The binder covers one face of the ribosomal silencing factor RsfS from Spirochaetota: a stretch of β-sheet bearing aromatic and aliphatic side chains, bordered by loops and short helices. A 72-residue helical minibinder lies across it, making contact mainly through helix 2, helix 3 and the loop between them. All structures and binding changes described here are computed predictions, not measurements.

Target sequence: MKKEQEIAKEFIKILDDKKVEDISCIMISEALPIADYFIIGTVQSSHQVSAIVKEAEDLARKFNFRIINRHATEQNGWFLLDFNIVIIHLFTPEMREYYQLENLWKKYAVNKESLEPLKH

Starting binder: MSEEERERFRRRLRRRNPRTQEEFAEPFEEMRKSFLETFENRPRKLTPEQKEKVDNDFDELFEELIEAFEEQ

Every mutation is in the binder. Each variant is built on and compared with the template, the best design so far, which at first is the starting binder.

## Variant 1: P27I+S34A+F39W+F58M

In binder helix 2, Pro27 grazes target Tyr99, Ser34 hydrogen-bonds to target Gln75 and rests on Trp78, and Phe39 packs against target Ile34, Phe38 and Ile87. In helix 3, Phe58 meets target Leu101 and Leu104. Is P27I+S34A+F39W+F58M expected to increase affinity?

No; a large decrease is expected, and the variant has no reliable placement on the target. Removing a hydroxyl and resizing two hydrophobic contacts could each hurt, but their effects cannot be separated.

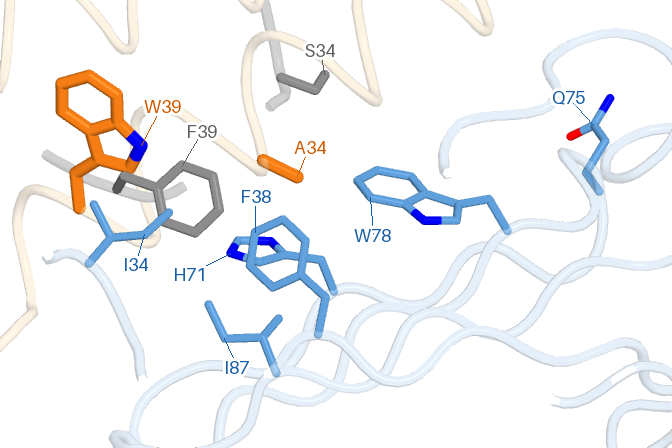
S34A and F39W near target Ile34, Phe38, Gln75, Trp78 and Ile87, with old side chains gray, new ones orange and target residues blue. Each close-up shows one of several predicted models, with close polar atoms joined by dashes; the discussion ignores those that don't recur across predictions.

## Variant 2: E30Q+R44A+L46I+Q50F

Binder Glu30, in helix 2, brushes target Gln75. Binder Arg44, Leu46 and Gln50 cover the target's Leu32–Pro33–Ile34 loop, and Arg44 also forms a salt bridge with target Asp36. Would E30Q+R44A+L46I+Q50F be a gain or a loss for predicted binding?

A loss, with the binding mode left uncertain. Alanine cannot make the salt bridge, which may contribute alongside the other changes.

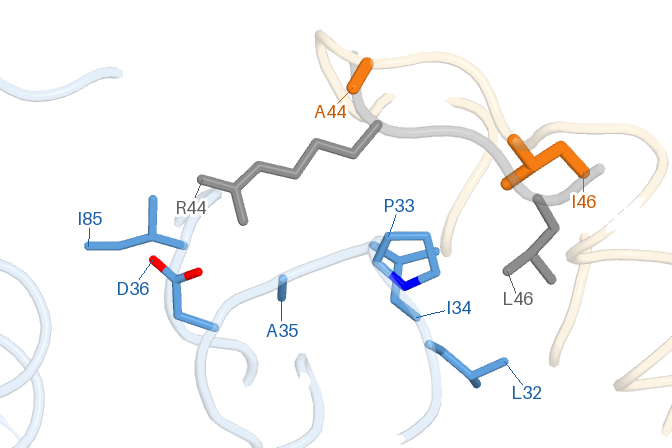
R44A and L46I near target Leu32, Pro33, Ile34 and Asp36, with the variant laid onto the template's pose.

## Variant 3: P43A

Pro43, in the binder's loop after helix 2, rests against target Ile68. Is it true that P43A would impair recognition?

True; recognition is predicted to suffer, and no dependable pose emerges. Proline restricts the backbone, so it may hold the neighboring binder Arg42 and Arg44 in place.

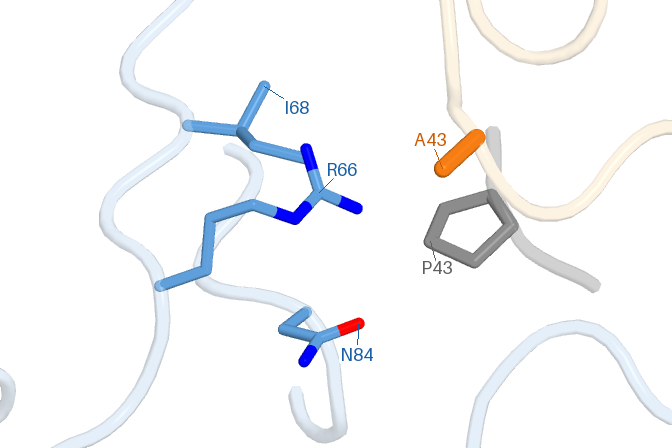
P43A beside target Arg66, Ile68 and Asn84.

## Variant 4: F35V

Binder Phe35, in helix 2, contacts three target aromatics: Phe38, Trp78 and Trp105. Does F35V raise predicted binding?

It doesn't; predicted binding is about flat, so the template stays. Valine keeps only the Trp78 contact, suggesting that the full ring is dispensable in this setting.

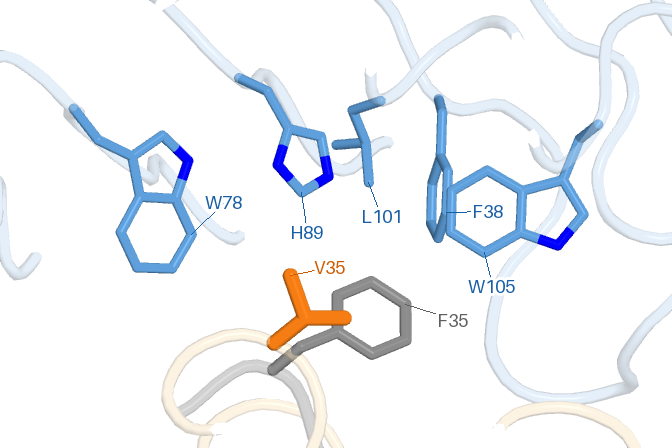
F35V among target Phe38, Trp78 and Trp105.

## Variant 5: E30V+D57A+F58H+L61G

Binder Glu30 lightly touches target Gln75. Along helix 3, Asp57 grazes target Leu104, Leu61 packs against it, and Phe58 meets both it and target Leu101. Is E30V+D57A+F58H+L61G expected to strengthen binding?

No; a steep drop is expected, and the complex cannot be modelled with confidence. Histidine and glycine offer less nonpolar cover for the target's leucines, and glycine tends to destabilize helices. Either could contribute.

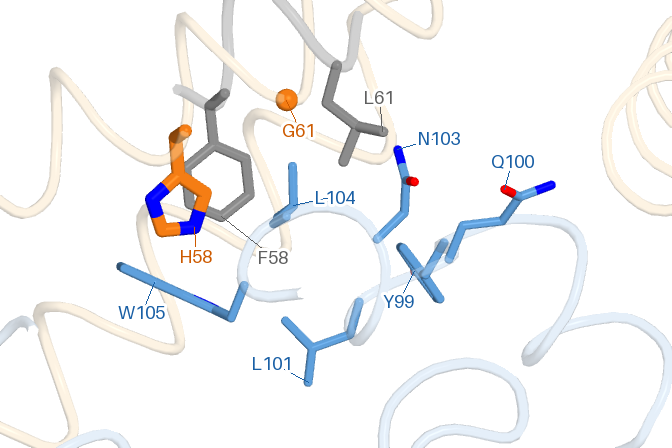
L61G and F58H near target Gln100, Leu101, Leu104 and Trp105.

## Variant 6: P27I

Binder Pro27, early in helix 2, makes only glancing contact with target Tyr99. Would P27I alone be a gain or a loss?

A predicted loss, again without a trustworthy pose. Contacts cannot explain it, though a bulky, branched hydrophobe may fit poorly here.

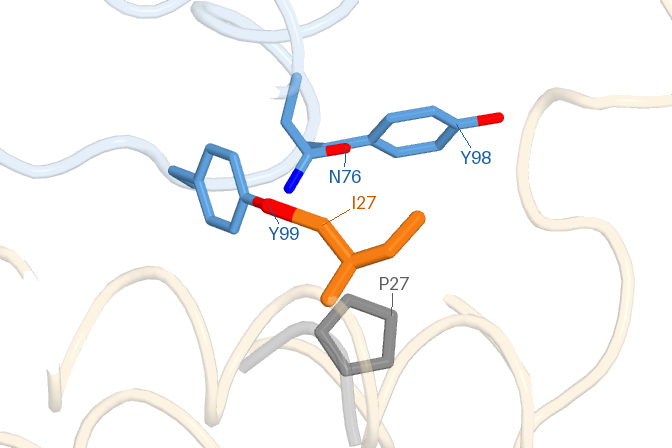
P27I near target Asn76, Tyr98 and Tyr99.

## Variant 7: P27D

The same binder proline, at the edge of target Tyr99, now becomes aspartate. Is it true that P27D would impair recognition?

Not true; recognition is predicted to improve, and this variant becomes the template. Asp27 hydrogen-bonds to target Tyr98 and lies against it. In binder helix 1, Arg12 and Arg16 gain salt bridges to target Glu97, which Leu13 also touches. A short hydrogen-bond acceptor apparently suits this tyrosine, offering something isoleucine cannot.

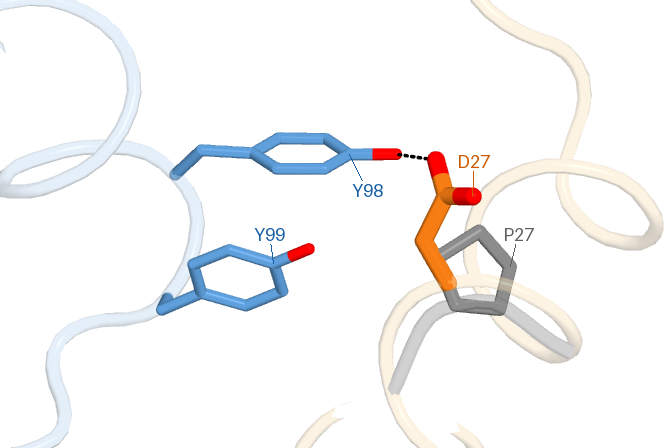
P27D beside target Tyr98 and Tyr99.

## Variant 8: E23D

Binder Glu23, in helix 2, just reaches target Tyr98. Does E23D raise predicted binding?

It doesn't; the prediction hardly moves, and the mutation is not kept. Aspartate retains the charge and the faint contact. Binder Arg19 gains a hydrogen bond to target Tyr98, while Phe9 and Leu61 leave target Gln100. Side-chain length seems to matter little at this peripheral site.

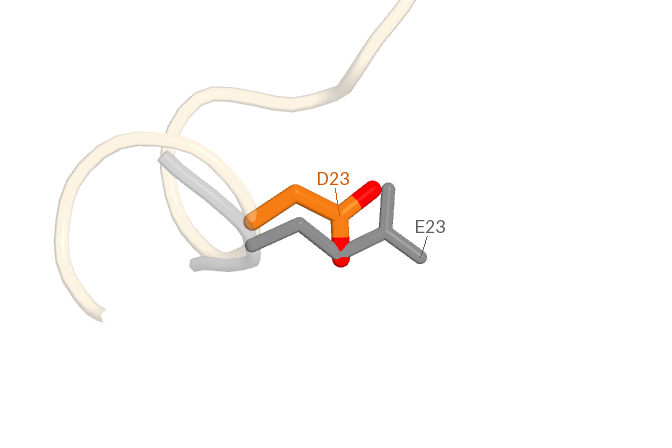
E23D, with no target residue close enough to be drawn.

## Variant 9: R42K

Arg42, in the binder's loop, forms a salt bridge with target Asp82 and hydrogen-bonds to the backbone of target Ile34 and Asn84. Is R42K expected to increase affinity?

No; a decrease is expected. Lysine keeps all three interactions, but binder Phe39 slips from target Phe38 and Ile87 toward Leu32, and binder Arg44 loses its packing with target Ile34. Arginine's broad, flat guanidinium group may position the region in a way that charge alone cannot.

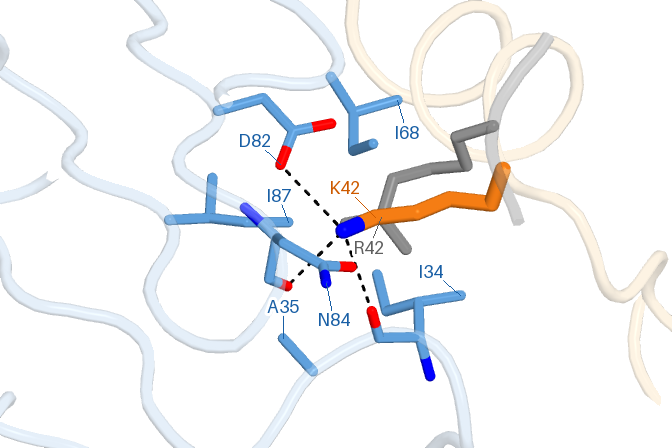
R42K among target Ile34, Asp82, Asn84 and Ile87.

## Variant 10: N17E+D27R+M31K+F58H

Binder loop residue Asn17 touches target Tyr98, to which binder Asp27 hydrogen-bonds. Met31 of helix 2 sits among target Trp78, Tyr99 and Leu101, and Phe58 of helix 3 covers target Leu101 and Leu104. Would N17E+D27R+M31K+F58H be a gain or a loss?

A large predicted loss. In the binder, Glu17 makes no lasting contact and Arg27 lacks the hydrogen bond. Lys31 bonds to the target's Gln75 backbone and His58 to target Tyr99, but both lose target Leu101. The new polar contacts probably fail to repay the lost ones and the cost of putting charge on a hydrophobic patch.

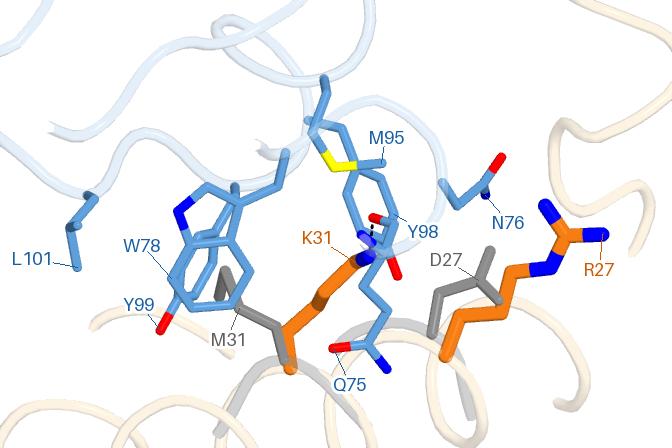
M31K and D27R near target Gln75, Trp78, Met95, Tyr98, Tyr99 and Leu101.

## Variant 11: S34T+T38I+D57L+F69M

In binder helix 2, Ser34 rests on target Trp78 and Thr38 on target Leu80. In helix 3, Asp57 brushes target Leu104 and Phe69 meets target Tyr98. Is it true that S34T+T38I+D57L+F69M would impair recognition?

True; weaker recognition is predicted. Binder Thr34 and Ile38 keep their partners and Leu57 reaches target Trp105, but Met69 has no stable contact. The binder shifts, and helix 1 loses contacts with target Glu97 and Gln100. That shift may be the cost, though no single mutation can be blamed.

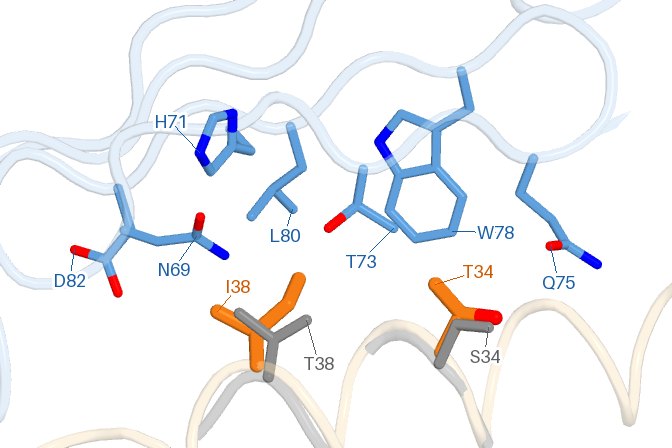
T38I and S34T near target His71, Gln75, Trp78 and Leu80.

## Variant 12: Q50M

Binder Gln50, near the start of helix 3, lies against target Pro33. Does Q50M raise predicted binding?

It does, and this variant becomes the template. Met50 covers target Leu32 as well as Pro33, and binder Arg42 gains contact with target Ile68. Reaching Leu32 with a flexible, uncharged side chain is a plausible source of the gain.

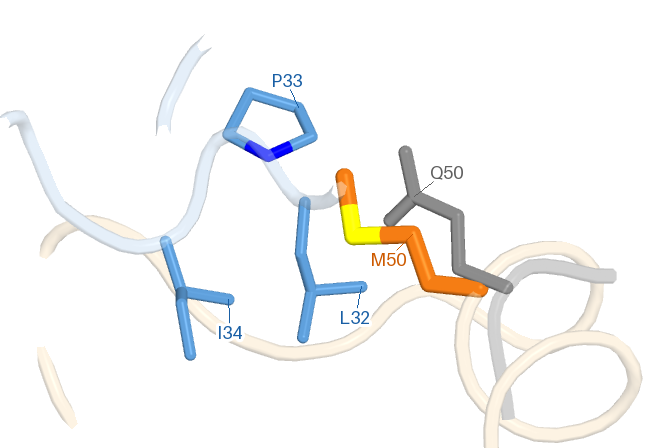
Q50M beside target Leu32, Pro33 and Ile34.

## Variant 13: Q72M

Gln72, the binder's C-terminal residue, has no persistent contact with the target. Is Q72M expected to increase affinity?

No; a decrease is expected. Methionine finds no partner either, and binder Arg16 loses its salt bridge to target Glu97. Local contacts do not explain this effect.

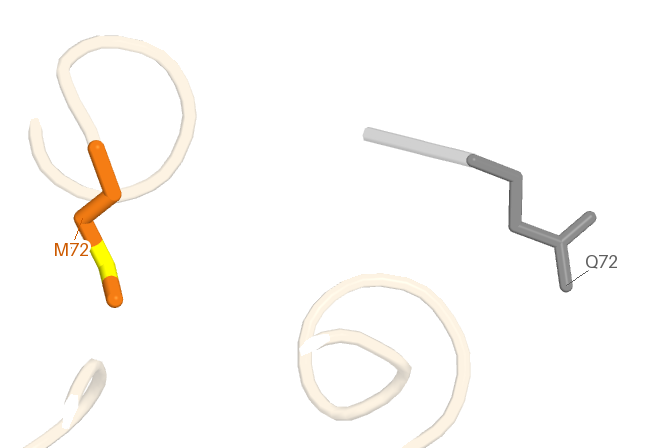
Q72M, with the old binder laid onto the new pose and no target residue close enough to be drawn.

## Variant 14: M31F

Binder Met31, in helix 2, nestles among target Trp78, Tyr99 and Leu101. Would M31F be a gain or a loss?

A predicted gain, and the template takes it on. Phe31 keeps all three partners and adds target Phe91. Binder Phe35 now reaches target Leu101 and Phe39 reaches target Leu80, although Thr38 loses a hydrogen bond to target His71. The ring likely fills this aromatic-lined pocket more completely.

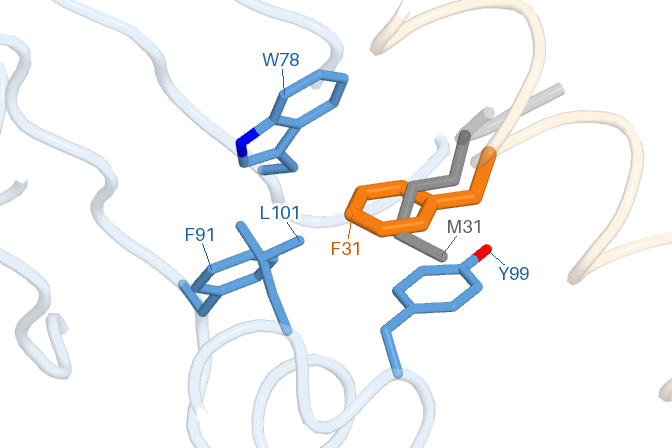
M31F among target Trp78, Phe91, Tyr99 and Leu101.

## Variant 15: T38Y+M50N+D57L+L65K

Binder Thr38 rests on target Leu80 and makes a backbone hydrogen bond with target Asn69. In helix 3, Met50 covers target Leu32 and Pro33, Asp57 grazes target Leu104, and Leu65 touches target Gln100. Is it true that T38Y+M50N+D57L+L65K would impair recognition?

Not true; recognition is predicted to improve, and all four mutations enter the template. Binder Tyr38 retains target Leu80 and hydrogen-bonds to target Asp82. Asn50 keeps only target Leu32, while Leu57 packs against target Leu104 and Trp105. Lys65 hydrogen-bonds to target Gln100 and the backbone of Glu97 and Tyr98, where exposed carbonyls at a helix end would suit a positive charge. The credit belongs to the set, especially as D57L also appears in the unsuccessful variant 11.

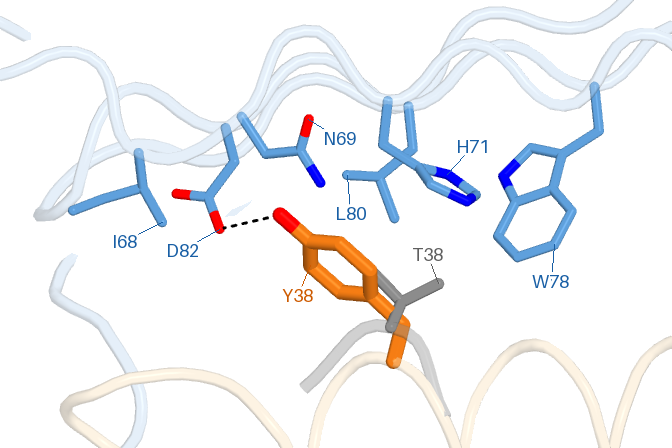
T38Y near target Asn69, His71, Leu80 and Asp82.

## Variant 16: F24H+F31Y+F35A+Y38L

These four positions all lie in binder helix 2. Phe24 meets target Tyr98, while Phe31 and Phe35 share the target patch around Trp78 and Leu101. Tyr38 spans target Leu80 and Asp82. Does F24H+F31Y+F35A+Y38L raise predicted binding?

It doesn't; predicted binding falls sharply, and no convincing pose remains. Two rings become more polar and two disappear, probably eroding the hydrophobic center collectively.

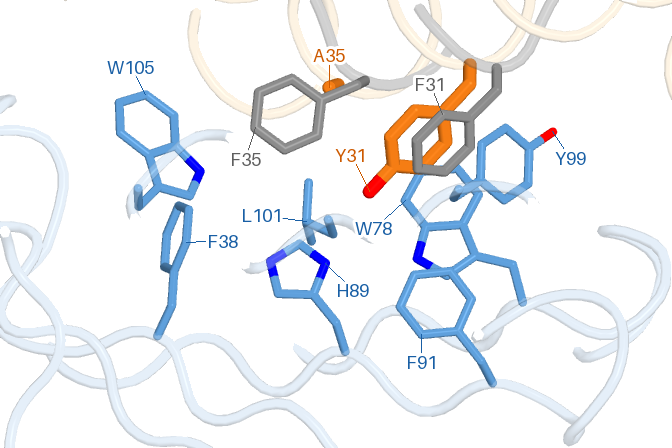
F31Y and F35A among target Phe38, Trp78, Phe91, Tyr99, Leu101 and Trp105.

## Variant 17: R12V

Arg12, in binder helix 1, no longer makes a consistent target contact in this template. Is R12V expected to increase affinity?

No; essentially no change is expected, and the template stands. Valine also stays clear of the target, suggesting that the earlier salt bridge is not needed now.

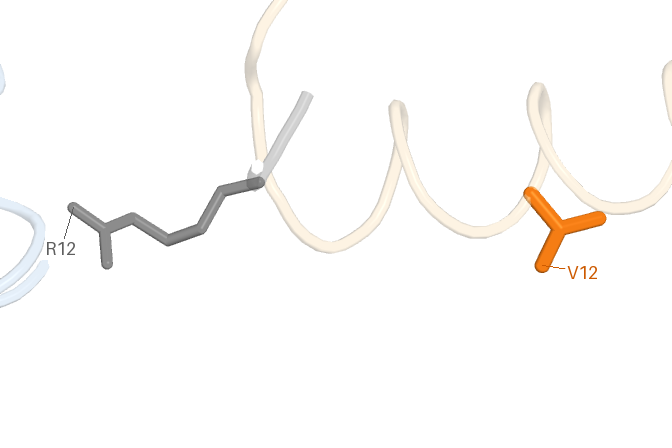
R12V, with the old binder laid onto the new pose and no target residue close enough to be drawn.

## Variant 18: F39I

Binder Phe39, late in helix 2, contacts target Ile34, Phe38, Leu80, Ile87 and His89. Would F39I be a gain or a loss?

A large predicted loss. Ile39 reaches only target Ile34. Binder Arg44 also loses its salt bridge to target Asp36, and Leu46 leaves target Leu32. Isoleucine seems too short to fill the pocket, unsettling the adjoining loop.

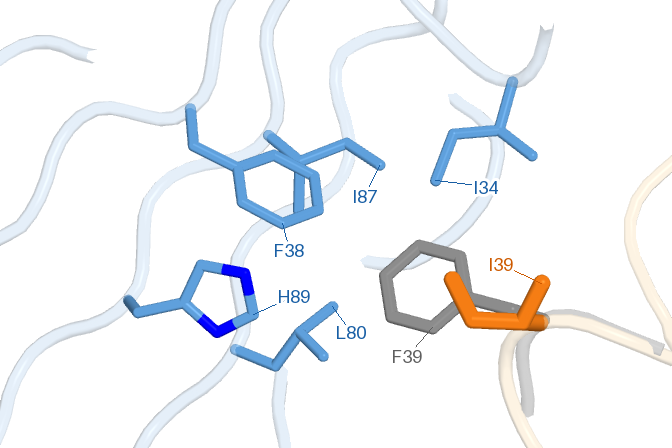
F39I among target Ile34, Phe38, Leu80, Ile87 and His89.

## What the target wants

The best design is variant 15, which carries P27D+M31F+T38Y+Q50N+D57L+L65K relative to the start. It is predicted to bind far better than the starting binder, with a confidently modelled interface.

Final binder: MSEEERERFRRRLRRRNPRTQEEFAEDFEEFRKSFLEYFENRPRKLTPENKEKVDNLFDELFEEKIEAFEEQ

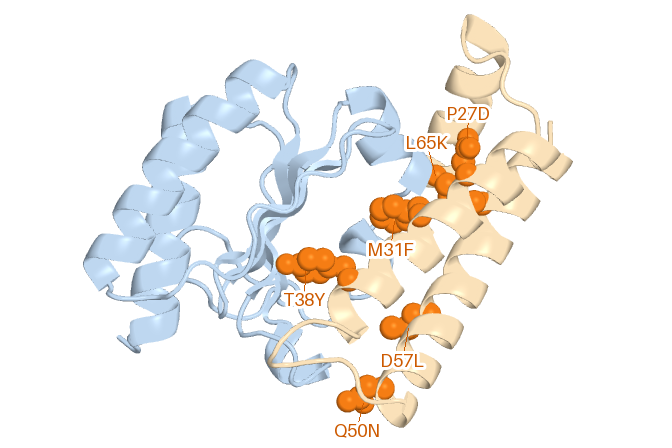
The final complex, with the target pale blue, the binder pale orange and side chains that differ from the start as orange spheres.

The predictions favor a hydrophobic center built on two binder phenylalanines: Phe31 against target Trp78, Phe91, Tyr99 and Leu101, and Phe39 in the pocket around target Phe38 and Ile87. Binder position 35, between them, tolerates valine, at least in the starting design.

At the edges, they favor binder Asp27 as an acceptor for target Tyr98, and an intact Arg42–Pro43 pair in the binder's loop, with the arginine facing target Asp82 and nearby backbone. Binder position 50 seems to benefit from reaching target Leu32. Support comes only from combined mutations for binder Tyr38 at target Asp82, Arg44 at target Asp36, Lys65 near target Gln100, and nonpolar Leu57, Phe58 and Leu61 over target Leu104.

The predictions argue against isoleucine at binder positions 27 and 39, lysine at 42, alanine at 43 and methionine at 72. They also disfavor combinations that strip away the hydrophobic center or make it polar.